Student: The target is an integron-associated effector binding protein domain-containing protein from Bacilli, possibly a single domain of it. Its site spans helices, strands and loops, mixing aromatic and acidic residues.

Target: MNKPDIKVFKIKHPSFLFLGIENEIVGSIENADFVTIWNKFFEVGGFDKIRPYQKNFNPPMVIYHQNNSDNLIYFIGSIIESVEKVPKGYSACVFPECEFLVITTDWLQTEEEALGEHGLGQCGEYEKIVDIPKGYIRYDKGDSQYVLIEKENFNTKEGHRYEFWVPIKKIDDKN

Starting minibinder: MSDEELREESRREAEEFLERVRSLFEKGILSADGLEEALDGSPGLRRAIQQKIPDPEIRAELLRRLRELIEEERRR

The two are predicted to dock like this:
Amino acid sequence: MNKPDIKVFKIKHPSFLFLGIENEIVGSIENADFVTIWNKFFEVGGFDKIRPYQKNFNPPMVIYHQNNSDNLIYFIGSIIESVEKVPKGYSACVFPECEFLVITTDWLQTEEEALGEHGLGQCGEYEKIVDIPKGYIRYDKGDSQYVLIEKENFNTKEGHRYEFWVPIKKIDDKN
Amino acid sequence: MSDEELREESRREAEEFLERVRSLFEKGILSADGLEEALDGSPGLRRAIQQKIPDPEIRAELLRRLRELIEEERRR
């Protein structure tokens, strides 16, 4: 099987409102019990509690964020239009207008490939060493020192792939 | 642990997940759309299942059975 090339490109995304459930990951991410996290998400209503606030379908997203020495937050949710009352146990936040480096691959033929070392695995390894473009720094959201968005494009006409969105901000050059 | 023991653990984990979904459907807490949205649009759930159930054949069967549950729930 041919290993697909990593693709990196820059996009600009408008500000968005995000509704979901924040989950604190204690310890290392590779030892986290993600199935328990997802089971708890479903038990409180999951995406069914989010859908009423969406006029158009917005695919689920996971936003990772972390302040310095704080534990990593695993934020399961979706982009929404507006919310009058945040459902019990849910959090809402505004993500500012932002530029992103999108790390992905060519379209893969199967979900298993996309979840494997040639898809998700390769993107994850590259994210650890990604070169931020000259004149930019990795942008945080408010007090967070680390932000990463995971998006999944599965079951499309072109196939399957993961996208890692790395927020970046242009440095003011006064010299 | 033997290959057979690892496969049996994977089968147990898969069956437990299915029973939880059935229960949530029956209680009206989770909808077919809610589960499908998580399976098809969320990188986290597929990754979580892969972590918990490393055996690819058992994992594929779980995913197939979950899609069957979705279709059954939509007909109710």

How are the binder's variants judged?

Tutor: Every structure and binding verdict here comes from computation, not experiment.

Student: What does G44A do? Binder G44, in helix 3, grazes target W38, V62 and Y74.

Tutor: It is predicted to improve binding and becomes the running best. The added methyl rests on target V62, probably filling a small gap.

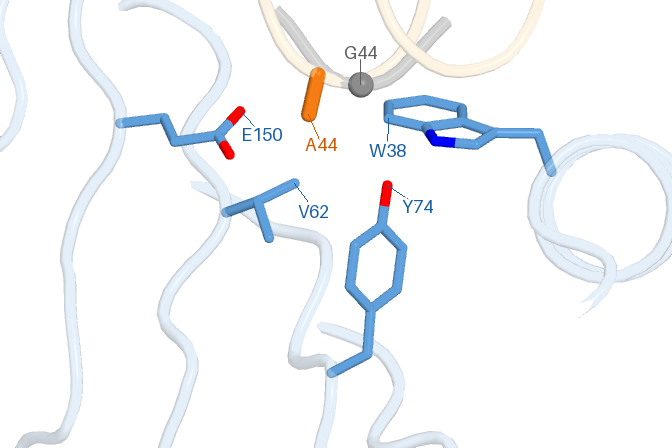
G44A near target W38, V62 and Y74, with the old residue gray, the new orange and the target blue. In every panel, a dashed line is a polar contact in that particular model; a bond that most other predictions lack is treated as absent in the text.

Student: And G41K+A44G+A48F? Binder G41 skims target P60 and E152, A44 meets target V62, and A48 lies against target F34 and V35.

Tutor: The modelled interaction gets far weaker, with no reliable placement. Phenylalanine may crowd position 48, but no substitution is isolated.

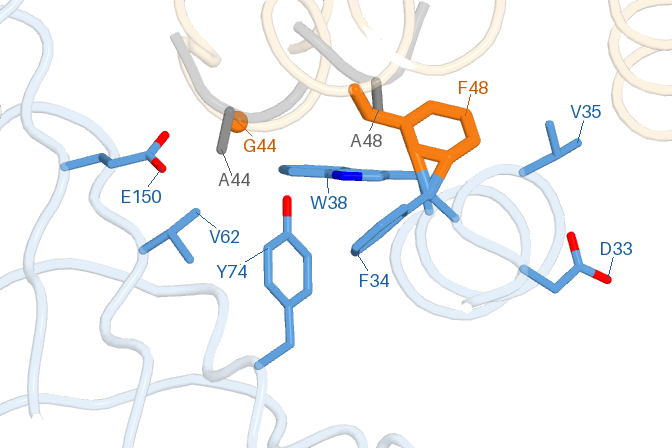
A48F and A44G near target F34, V35 and V62.

Student: What about L45D? The leucine sits against target W38 and F42.

Tutor: It is predicted to bind far worse, and its pose is uncertain. Burying a charge against aromatic rings is probably costly.

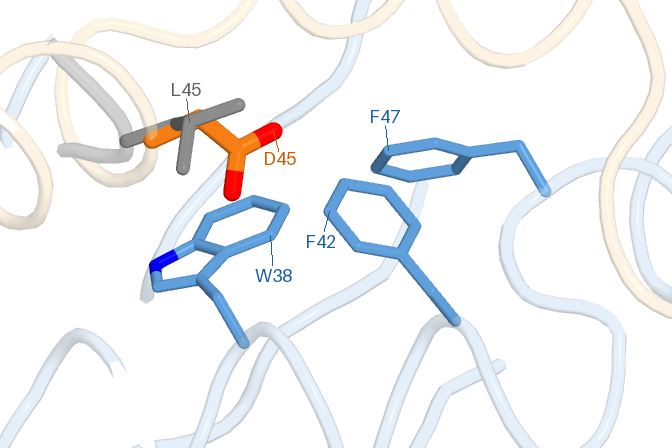
L45D laid onto the earlier pose, beside target W38, F42 and F47.

Student: L45P+A48L changes that leucine and the alanine facing target F34 and V35. What follows?

Tutor: Predicted binding is much worse, without a trustworthy pose. Proline may distort helix 3, and leucine may be too large at 48.

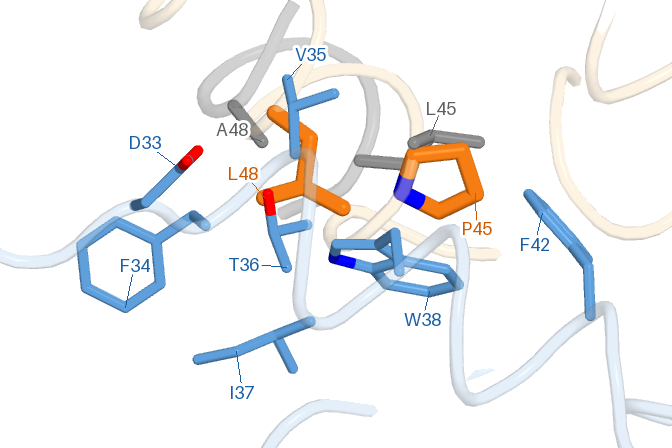
L45P+A48L laid onto the earlier pose, near target F34, V35, W38 and F42.

Student: And F17N+L45P, replacing the same leucine and a helix 1 phenylalanine touching target V35 and N39?

Tutor: This is predicted to impair binding severely, leaving no dependable arrangement. Proline is again a suspect, though losing the ring could contribute.

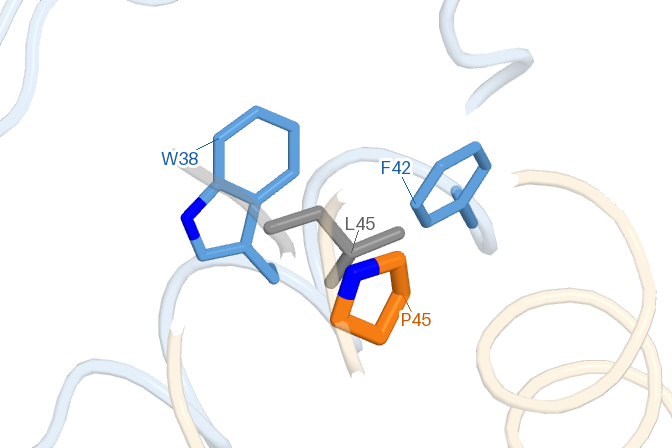
L45P beside target W38 and F42.

Student: How does G41N+P43G fare? Binder G41 brushes target P60 and E152, while P43 leans on target E152 and Y162.

Tutor: The modelled interaction gets stronger, so both join A44 in the running best. N41 contacts target F57 and P60, and the G43 backbone hydrogen-bonds to target E152 and Y162. Removing proline frees a backbone NH, which plausibly helps offset binder R59's lost salt bridge with target E112.

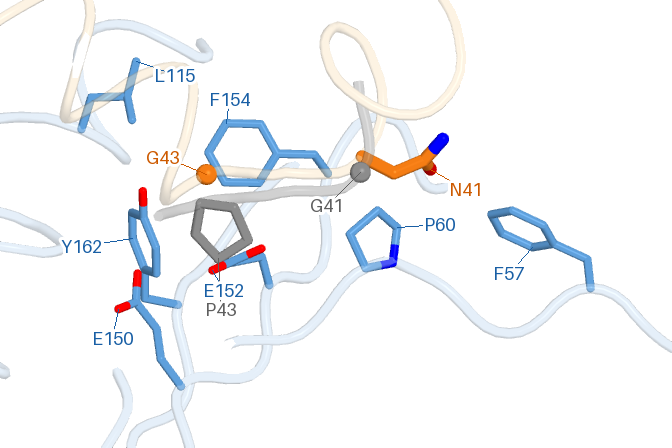
G41N+P43G among target F57, P60, E152 and Y162.

Student: What of F17Y+R20E+L30F? Binder F17 touches target V35 and N39, R20 also meets that N39, and L30 touches target F42.

Tutor: The variant is predicted to bind much worse and cannot be placed reliably. E20 might repel target E43, or either larger ring might clash.

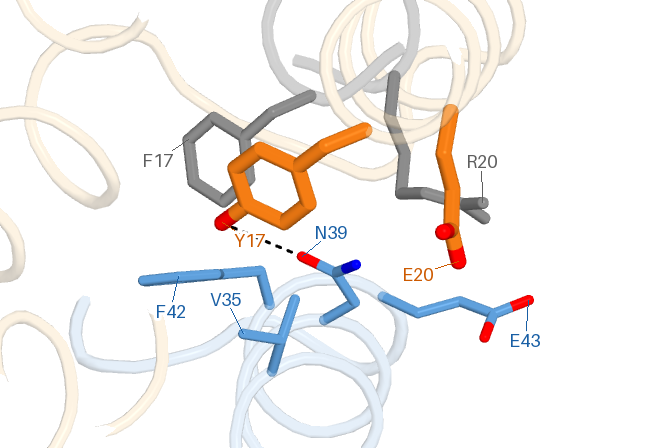
F17Y and R20E near target V35, N39, F42 and E43.

Student: And R11E+G43P+Q50R? Binder R11 has no consistent partner, G43 makes those backbone hydrogen bonds, and Q50 grazes target L115 and G116.

Tutor: The modelled interaction gets weaker. Binder R50 and R59 gain salt bridges to target E112, and R50 rests on target L115, while E11 stays unengaged. P43 still touches target E152 and Y162 but lacks the hydrogen bonds, a plausible cause.

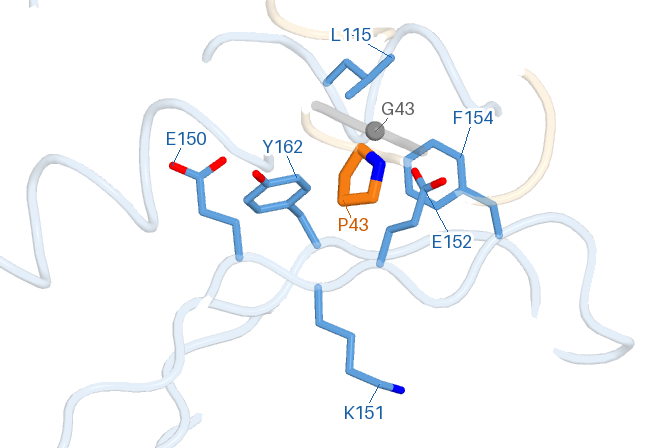
G43P beside target E152, F154 and Y162.

Student: What happens with R20N, where arginine lies against target N39?

Tutor: Predicted binding is about the same, and the running best stands. Asparagine hydrogen-bonds to target N39, apparently an even trade.

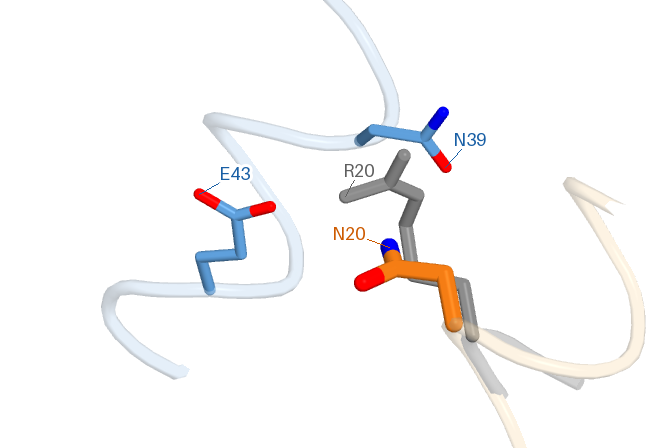
R20N near target N39 and E43.

Student: And E37L+L45F+Q50R? Binder E37, in helix 2, touches target F47, F57 and P60 and pairs with target R51. L45 meets target W38 and F42, and Q50 skims target L115 and G116.

Tutor: Together they are predicted to improve binding, and all enter the running best. L37 keeps the same neighbors without the salt bridge, F45 keeps its aromatic partners, and R50 pairs with target E112 while touching target L115. Binder F17 loses target V35, and binder S42 loses target W38. Better hydrophobic and charge matching may outweigh those losses, but individual credit is unclear.

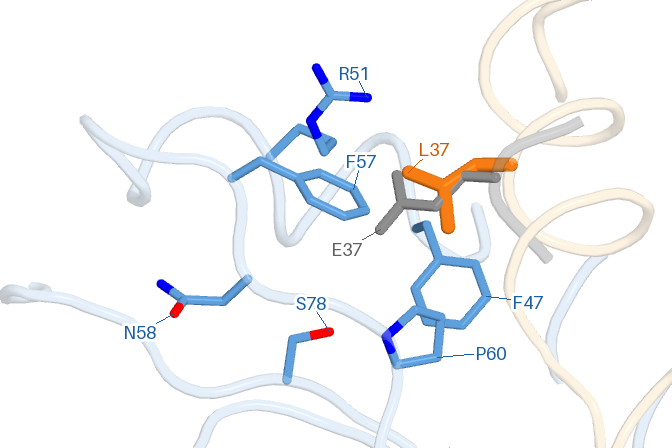
E37L among target F47, R51, F57 and P60.

Student: How about R11K+L37E+G43P? Binder R11 remains unengaged, L37 occupies that largely hydrophobic patch, and G43 now hydrogen-bonds to target E152.

Tutor: This is predicted to bind worse. E37 retains only target F47 and P60, and binder positions 42 to 44 lose their hydrogen bonds to target E152. These losses probably outweigh gains such as binder R47's salt bridge with target E150.

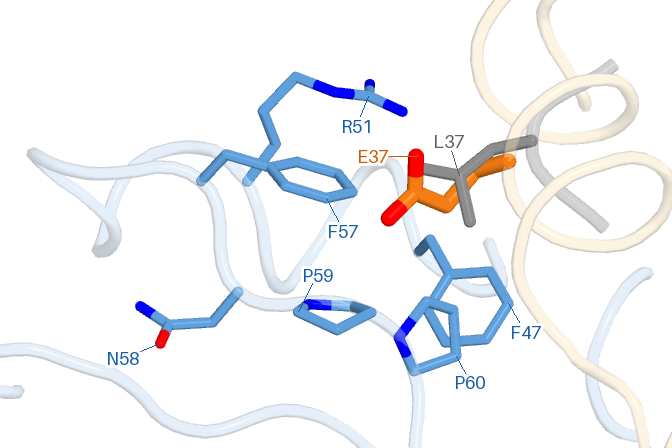
L37E near target F47, R51, F57 and P60.

Student: And A38F+A44Y+K52F? Binder A38 contacts target F42 and F47, A44's backbone bonds to target E152, and K52 pairs with target D33 beside V35.

Tutor: The modelled interaction gets much weaker, with no credible pose. Large rings probably overfill the alanine sites, and phenylalanine cannot replace lysine's salt bridge.

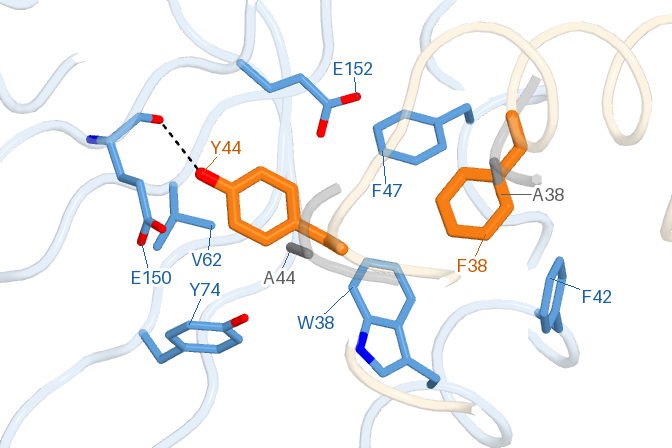
A38F and A44Y near target W38, F42, F47 and V62.

Student: What does L37M do? The leucine touches target F47, R51, F57 and P60.

Tutor: Predicted binding hardly changes, so leucine stays. Methionine loses target R51, and binder S42 loses its hydrogen bond to target E152, but the retained hydrophobic contacts seem sufficient.

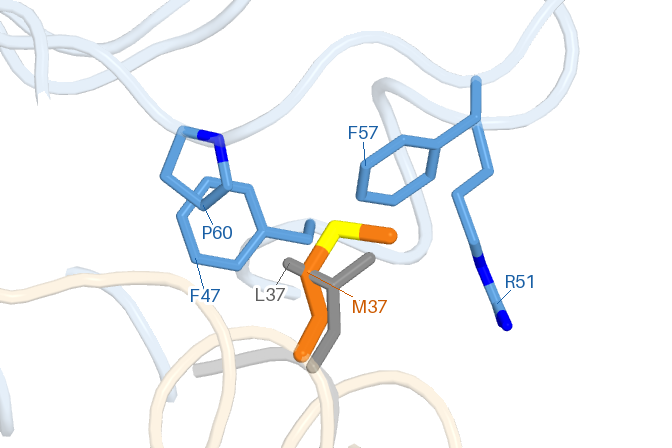
L37M beside target F47, R51, F57 and P60.

Student: And G43P+A48Y, changing the glycine bonded to target E152 and the alanine against target F34 and V35?

Tutor: It is predicted to impair binding greatly, and the pose is unresolved. Proline removes the backbone NH, and tyrosine may be too bulky, consistent with the other enlargements at 48.

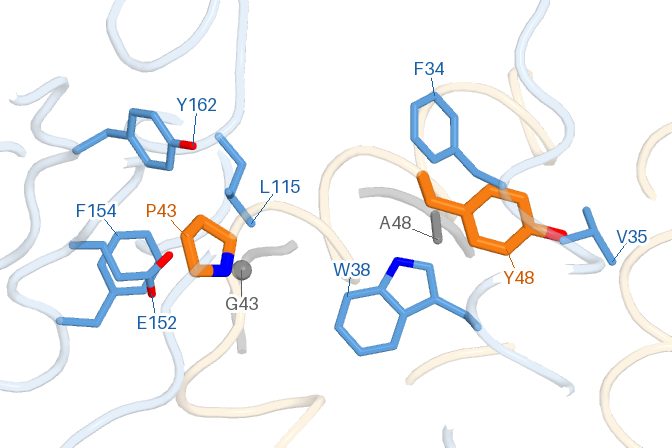
G43P+A48Y near target F34, V35, E152 and Y162.

Student: What about I29M+L37F+R50E? Binder I29 touches target E43, L37 covers the patch around target F47, and R50 engages target E112 and L115.

Tutor: It is predicted to bind far worse. M29 makes only glancing contacts, F37 keeps leucine's neighbors, and E50 has no stable partner. Charge reversal near target E112 is a likely contributor, though not isolated.

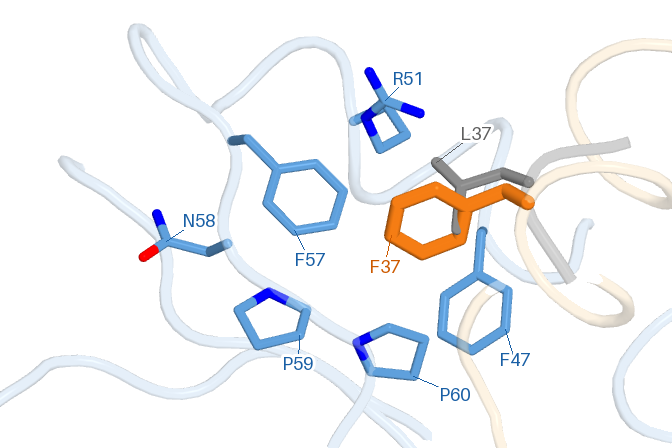
L37F among target F47, R51, F57 and P60.

Student: Which design is best overall?

Tutor: The one carrying E37L+G41N+P43G+G44A+L45F+Q50R. It is predicted to bind far better than the start, with a confidently modelled interface.

Final design: MSDEELREESRREAEEFLERVRSLFEKGILSADGLELALDNSGAFRRAIRQKIPDPEIRAELLRRLRELIEEERRR

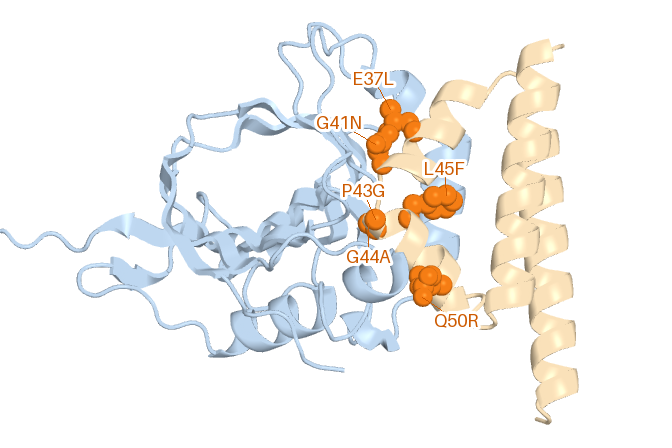
The final complex, target pale blue and binder pale orange, with side chains that differ from the start as orange spheres.

Student: So what does this target want from a binder?

Tutor: The predictions favor a hydrophobic center: leucine or methionine at 37 against target F47, F57 and P60, and phenylalanine or leucine at 45 against target W38 and F42. Around it, they favor alanines at 38, 44 and 48, asparagine at 41, and glycine at 43, offering its backbone to target E152. Positive binder residues R20, R46, R50 and K52 complement target E43, E111, E112 and D33, respectively.

They argue most directly against aspartate at 45. With less certainty, because the substitutions come in combinations, they also discourage proline at 43 or 45, bulky residues at the alanine sites, and glutamate at 20 or 50.